Mutating an antibody Fv against desulfoferrodoxin

The site on bacterial desulfoferrodoxin posed a problem of polar chemistry. Its loops, short helical stretch and strands present acidic side chains, a lysine and exposed backbone among small nonpolar patches, and a binder must compensate for the water it displaces from those polar groups.

Target sequence: MTKAVEFYKCSLCGNVVEKIINGGGELVCCGQAMNLLKANSSDGAGEKHVPAVEVNGNVVSVKVGSVEHPMTEEHHIAFVVLVTEKTVQRVDLPHTGKPEAVFTLADDDKAVAAYEYCNLHGLWVAEI

Starting Fv: VH: EVQLLESGPELVRLGASVKVSCKASGYDIVYWSTYWVKQSHGKSLEWIGYIIAAGRKESYNQKFKGKATLTVDKSSSTAFMHLNSLTSEDSAVYYCARLLLDSDVPKVESYWGQGTSVTVSS VL: DIVMTQAAPSVPVTPGESVSISCRSSKSLLDSFGNTVLYWFLQRPGQSPQLLIYRVSNRFSGVPDRFSGSGSGTAFTLRISKVEAEDVGVYYCMQNLKEPLTFGGGTKLDVK

Backbone model:
Amino acid sequence: MTKAVEFYKCSLCGNVVEKIINGGGELVCCGQAMNLLKANSSDGAGEKHVPAVEVNGNVVSVKVGSVEHPMTEEHHIAFVVLVTEKTVQRVDLPHTGKPEAVFTLADDDKAVAAYEYCNLHGLWVAEI
Amino acid sequence: EVQLLESGPELVRLGASVKVSCKASGYDIVYWSTYWVKQSHGKSLEWIGYIIAAGRKESYNQKFKGKATLTVDKSSSTAFMHLNSLTSEDSAVYYCARLLLDSDVPKVESYWGQGTSVTVSS
Amino acid sequence: DIVMTQAAPSVPVTPGESVSISCRSSKSLLDSFGNTVLYWFLQRPGQSPQLLIYRVSNRFSGVPDRFSGSGSGTAFTLRISKVEAEDVGVYYCMQNLKEPLTFGGGTKLDVK
Repeated sequence: MTKAVEFYKCSLCGNVVEKIINGGGELVCCGQAMNLLKANSSDGAGEKHVPAVEVNGNVVSVKVGSVEHPMTEEHHIAFVVLVTEKTVQRVDLPHTGKPEAVFTLADDDKAVAAYEYCNLHGLWVAEI
Repeated sequence: EVQLLESGPELVRLGASVKVSCKASGYDIVYWSTYWVKQSHGKSLEWIGYIIAAGRKESYNQKFKGKATLTVDKSSSTAFMHLNSLTSEDSAVYYCARLLLDSDVPKVESYWGQGTSVTVSS
Repeated sequence: DIVMTQAAPSVPVTPGESVSISCRSSKSLLDSFGNTVLYWFLQRPGQSPQLLIYRVSNRFSGVPDRFSGSGSGTAFTLRISKVEAEDVGVYYCMQNLKEPLTFGGGTKLDVK
């Protein structure tokens, strides 16, 4: 069973963190509990936010999404995460580039899911 | 080319269930919303819900929660709508559609299946 | 729910004449992007709905120039100039501001 990824956000300062190991404690930022980001839960268009994944050999290409998401300072995809059977890989995106990321798999590895984070519409995931 | 082909007409008994299919071609169905719309004879259109499978995202009109269940099978490129506990009020034509109508998309899209007639007999 | 009302269930027209079809919404359809999310569909006899007009006034691909839309706030109009025999069918307005997505009751264009 591959590892589930968990992201939390502070509603006051906007810090986003990944909980890598779940020790059972509560994450706190700015004096209050951080909010677990539920993927695919906002009212943004799924076609713009659900990562579109293409696997070609050991190259995994992720576009956000099948309809290209805007990339401006005010509205952009901040990062893309690829979850594989063996790894969790992250690409940080500048707000002025294309909403795309490319990942490389080890020979005996397999892509499982791709996540993206939109600064206005939150966390989104596509299963592979 | 984008095409949606629905299953043929269904004659079903009161209290039974039916599964309407919508085969998509020309695109990867899991990355696009599939909408379902009901039209009772001589009446307007009612939105049932949509599903975008890659994100496991579904939305239902509250009127159809508990009545309709939407699924997608990637391997057959087919969306399904399951209707349970059929009554005469469920007799209608059911459309599947690929709609992209959000106000912030660069190009709107509208692709419709041909409709599936469901007739519930007593 | 946002109620969409088409007061006229049918409108008779002679080919070559112009016709207007009205639609009202129970609330403003202006969204946070500054767009008014009002759509017009045509359903010809025995056919699936087809999109004619998106966001009040924009013609969808392949829709002839004789179709035009207008309106703001809660009142909207679809105008068909120089009606042709192929324009027969039922015209529906629809809102995409808030779920559930809702359609008007339809207006049948009765071409003589």

All structures and binding outcomes here were computed, and none was measured. HC and LC mark the antibody's heavy and light chains, numbered sequentially along each sequence shown; residues without a chain label belong to the target.

The first design changed HC Tyr31 to Arg and HC Asp104 to Glu. The tyrosine had rested against Pro51 and Ala52 and formed hydrogen bonds with Val53 and Ser66, while the aspartate had paired with Lys48. The mutations were predicted to improve binding, and this became the working design. HC Arg31 hydrogen-bonded to Ser66 and the backbone of Val50 and Pro51. HC Glu104 kept the salt bridge and reached Pro70 and His75, and HC Asp102 also paired with Lys48. Longer reach to polar partners may explain the gain, though neither mutation was tested alone.

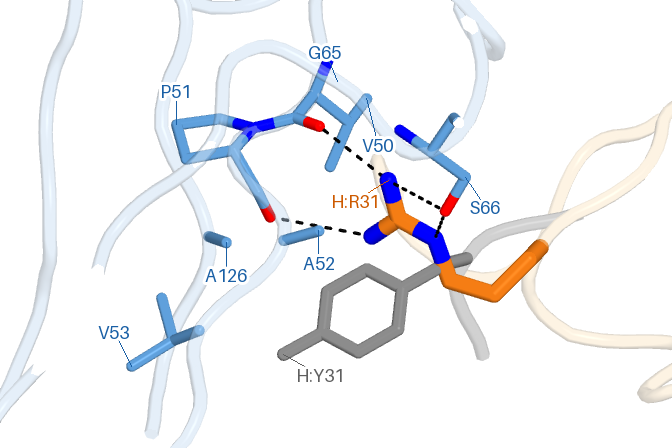
HC Tyr31 to Arg near Val50, Pro51, Ala52 and Ser66, with the old side chain gray, the new one orange and target residues blue. Here and below, any dashes link polar atoms that lie close in one sampled model; some don't hold up in repeat predictions, and the text doesn't count them.

Next came HC Ala54 to Tyr and HC Glu104 to Leu. The alanine had touched Val50, and the glutamate Lys48, Pro70 and His75. This design was far inferior by the score. It could not be placed reliably on the target, so crowding by tyrosine and loss of the glutamate's polar bonds remained only possible causes.

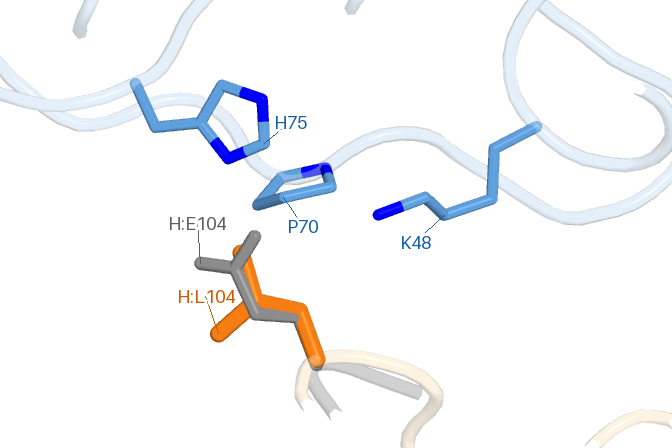
HC Glu104 to Leu, laid onto the earlier design's pose, near Lys48, Pro70 and His75.

HC Ser33 to Asn was combined with HC Gly55 to Asp. The serine had hydrogen-bonded to Glu47 through both side chain and backbone, and the glycine's backbone had bonded to Asn40. Binding was predicted to be severely impaired, and no dependable complex emerged. Larger side chains may have disrupted these close contacts.

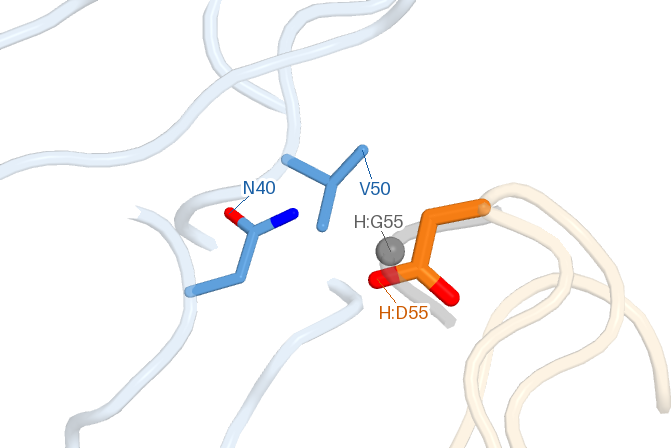
HC Gly55 to Asp beside Asn40 and Val50.

Another design changed HC Leu99 to Tyr and HC Asp102 to Glu. The leucine had only grazed Glu47, whereas the aspartate had formed a salt bridge with Lys48. The pair was expected to hurt greatly. The glutamate retained that bridge and touched Ala45, the tyrosine found no lasting partner, and HC Arg31 lost its packing against Val50. These modest shifts did not explain so large a decline.

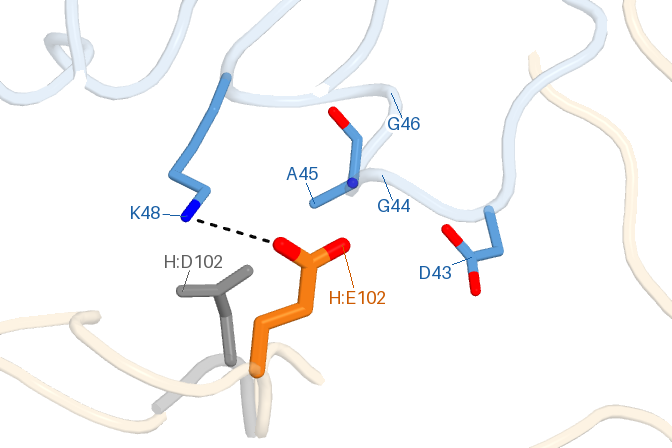
HC Asp102 to Glu near Ala45, Gly46 and Lys48.

HC Gly55 to Ala was then paired with LC Glu99 to Arg. The glycine had its backbone bond to Asn40, and the glutamate had no stable target contact. Superior by the score, this became the working design. HC Ala55 kept the bond and added packing against Asn40, while LC Arg99 met Asp43; HC Ala54 and HC Lys57 lost contact with Val50 and Trp124, respectively. The added methyl, the charge reversal near an acidic residue, or both could have been responsible.

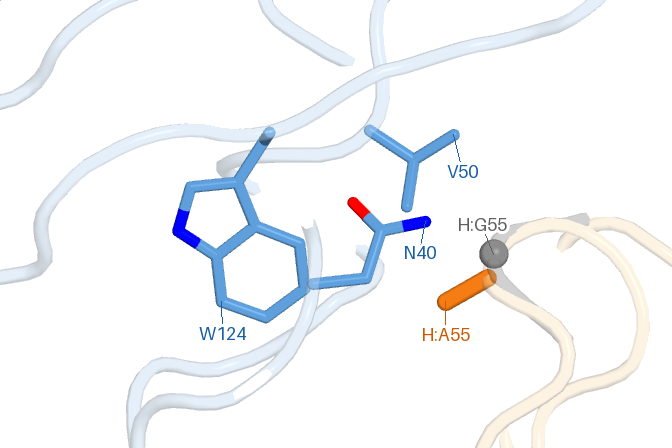
HC Gly55 to Ala among Asn40, Val50 and Trp124.

The same positions changed again, HC Ala55 to His and LC Arg99 to His, replacing the residues that touched Asn40 and Asp43. This was predicted to impair binding greatly. No trustworthy pose was found. A ring may have been too bulky at HC position 55, and a mostly neutral histidine would lack arginine's attraction to Asp43.

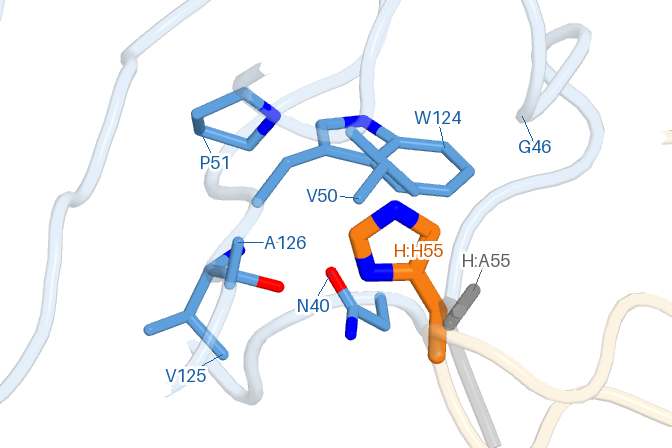
HC Ala55 to His, laid onto the earlier design's pose, near Asn40, Val50 and Trp124.

HC Lys107 to Glu reversed the charge of a residue with no persistent target contact. Predicted binding was essentially unchanged, and the mutation was not kept. The glutamate merely brushed Val67, suggesting a peripheral position where charge mattered little.

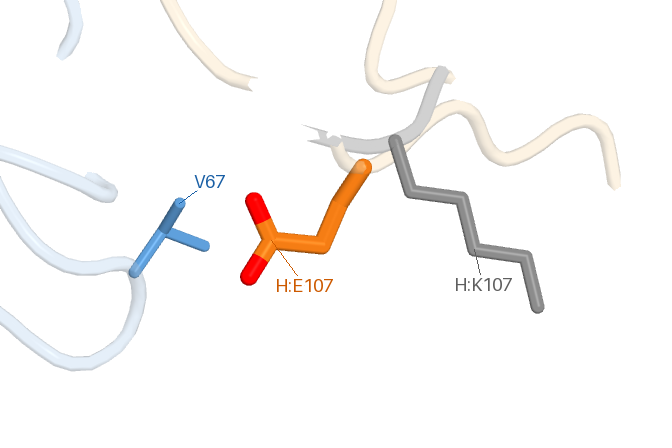
HC Lys107 to Glu near Val67.

HC Leu99 to Ala shortened the side chain that had grazed Glu47. The design was inferior by the score. Alanine made no stable contact, and neighboring HC Leu100 lost its packing against Glu47. Since the tyrosine-containing design had also fared poorly, leucine may have been the size needed to support this loop.

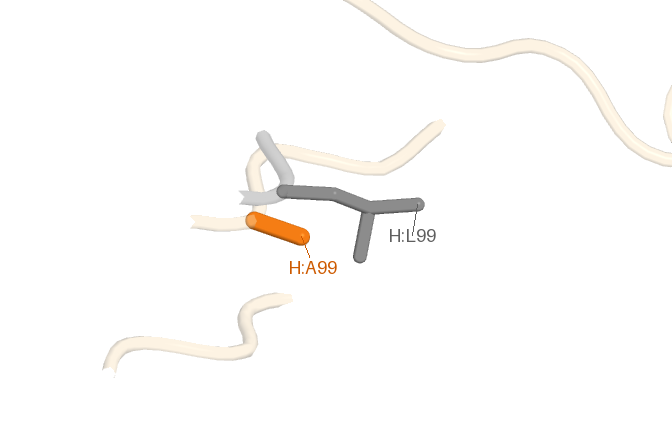
HC Leu99 to Ala, with no target residue close enough to be drawn.

HC Arg31 to Lys preserved the charge of the residue that engaged Val50, Pro51, Ala52 and Ser66. The mutation was expected to hurt. Lysine only skimmed Glu47 and Ser66 and made none of the former hydrogen bonds. Arginine's branched guanidinium group, which can donate to several acceptors at once, probably mattered more than charge alone.

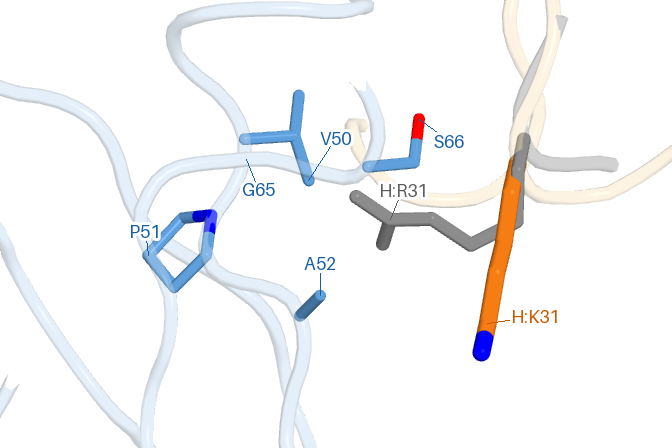
HC Arg31 to Lys beside Val50, Pro51, Ala52 and Ser66.

The following design combined HC Lys57 to Thr with LC Arg99 to His. The lysine had bonded to the backbone of Asn40 and Ser42, and the arginine had lain against Asp43. Together the mutations were predicted to impair binding. Threonine kept only the Asn40 bond, and histidine scarcely reached Asp43. Both shorter side chains seemed to loosen the hold on this loop, but their effects could not be separated.

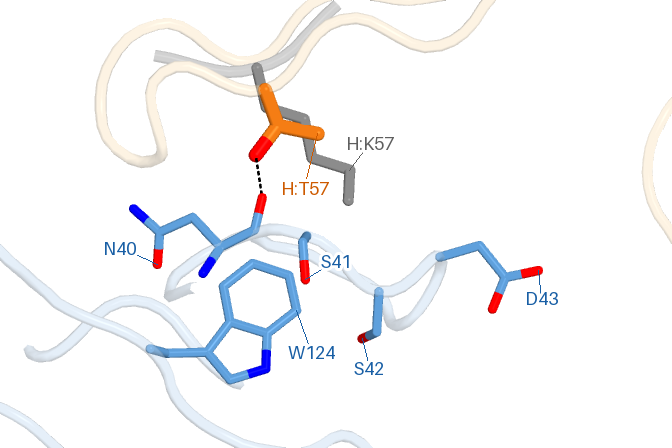
HC Lys57 to Thr near Asn40, Ser42 and Asp43.

HC Leu100 to Arg and HC Val105 to Gln came next. The leucine had nestled against Glu47 and Val67, and the valine against Lys48. By the score, the result was far inferior. No reliable binding arrangement was obtained; perhaps longer, polar side chains fitted poorly where compact nonpolar ones had sat.

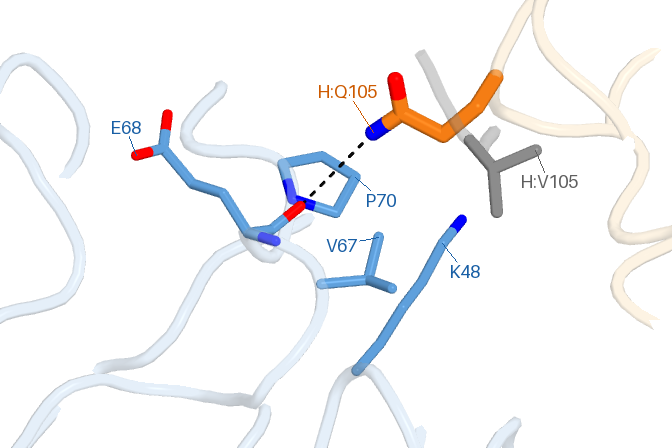
HC Val105 to Gln near Lys48, Val67 and Pro70.

HC Ala55 to Ser and LC Arg99 to Gly altered the partners of Asn40 and Asp43. These mutations were expected to hurt badly. Serine preserved the Asn40 contacts and added one with Trp124, whereas glycine left Asp43 unengaged. Loss of the arginine was a plausible cause, although a more flexible loop or a poorly accommodated hydroxyl could also have contributed.

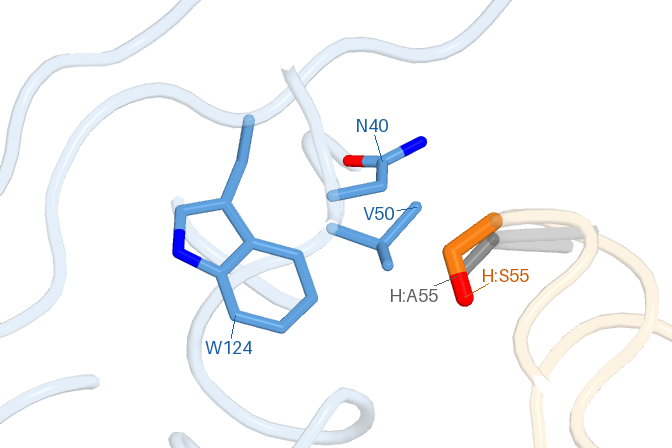
HC Ala55 to Ser among Asn40, Val50 and Trp124.

HC Ile52 to Leu moved the branch point of a side chain lying against Gly46. It was predicted to improve binding and was carried into the working design. Leucine touched the same glycine, so the contacts did not explain the gain, though its shape may have fitted the backbone more comfortably.

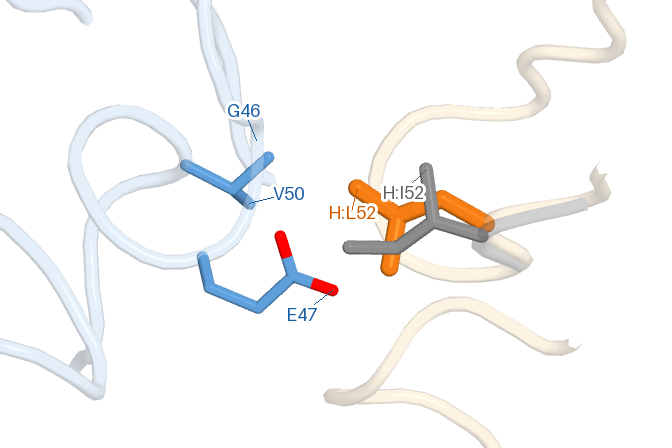
HC Ile52 to Leu near Gly46, Glu47 and Val50.

HC Ser110 to Ala removed a hydroxyl from a residue with no lasting target partner. The design was about level by the score, and serine was retained. Alanine likewise made no stable contact, consistent with a position outside the interface.

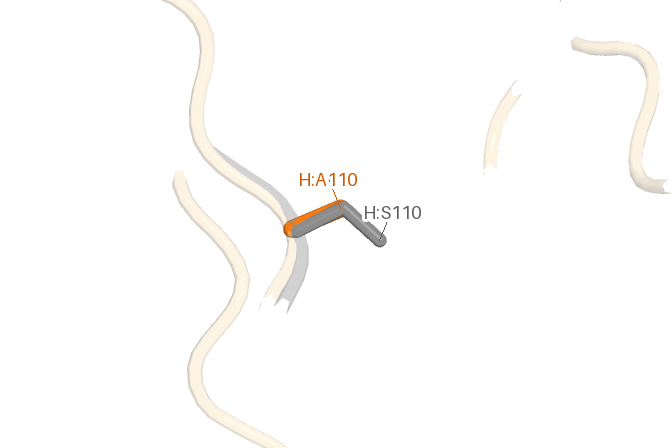
HC Ser110 to Ala, with no target residue near enough to be shown.

HC Arg31 to Phe was joined with HC Lys57 to Tyr. The arginine had hydrogen-bonded to Val50, Pro51 and Ser66, and the lysine to the Ser42 backbone. The pair was predicted to impair binding severely and yielded no credible pose. Phenylalanine cannot replace arginine's hydrogen bonds, and losing both positive charges near an acidic surface may have added to the cost.

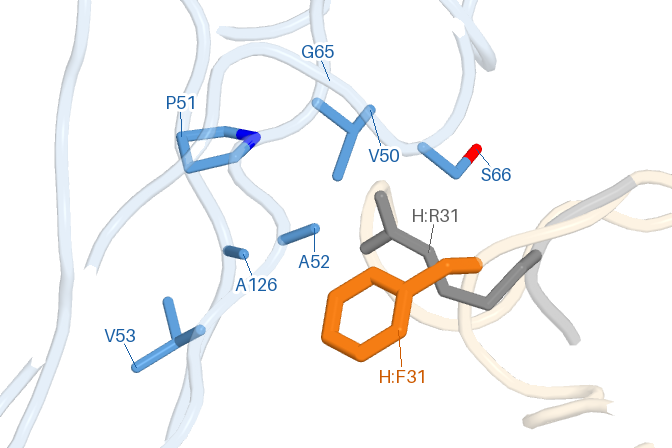
HC Arg31 to Phe near Val50, Pro51, Ala52 and Ser66.

The best design overall carried HC Tyr31 to Arg, HC Ile52 to Leu, HC Gly55 to Ala, HC Asp104 to Glu and LC Glu99 to Arg. It was far superior to the start by the score, and its interface was modelled with confidence.

Final Fv: VH: EVQLLESGPELVRLGASVKVSCKASGYDIVRWSTYWVKQSHGKSLEWIGYILAAARKESYNQKFKGKATLTVDKSSSTAFMHLNSLTSEDSAVYYCARLLLDSEVPKVESYWGQGTSVTVSS VL: DIVMTQAAPSVPVTPGESVSISCRSSKSLLDSFGNTVLYWFLQRPGQSPQLLIYRVSNRFSGVPDRFSGSGSGTAFTLRISKVEAEDVGVYYCMQNLKRPLTFGGGTKLDVK

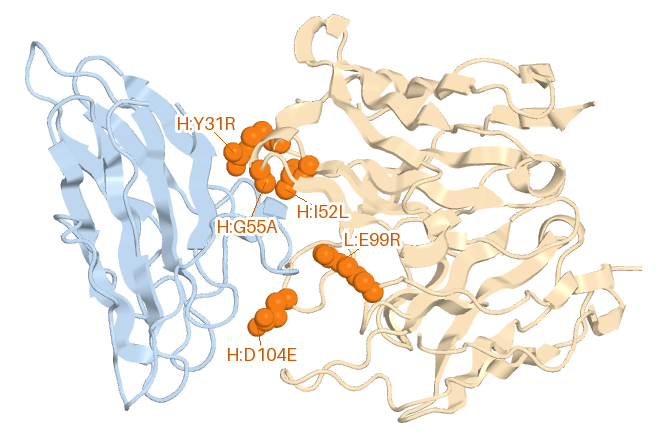
The whole final complex, with the target pale blue, the binder pale orange and side chains that differ from the start as orange spheres.

The predictions favored long polar side chains reaching the target's backbone: arginine at HC 31 for Val50 and Pro51 and, on evidence from paired mutations, lysine at HC 57 for Ser42 and arginine at LC 99 for Asp43. In the final model, HC Ser33 bonded to Glu47, HC Arg56 paired with Glu127, HC Asp102 paired with Lys48, and HC Glu104 bonded to His75.

For packing, they favored leucine at HC 52 over Gly46 and a small alanine at HC 55 beside Asn40. HC Trp32, HC Leu100 and HC Val105 gathered around Val67, while LC Phe33 covered His75 and Leu120. The predictions argued against treating lysine as a substitute for HC Arg31 or trimming HC Leu99 and, less directly, against bulk at HC 54 and 55 or long polar residues at HC 100 and 105.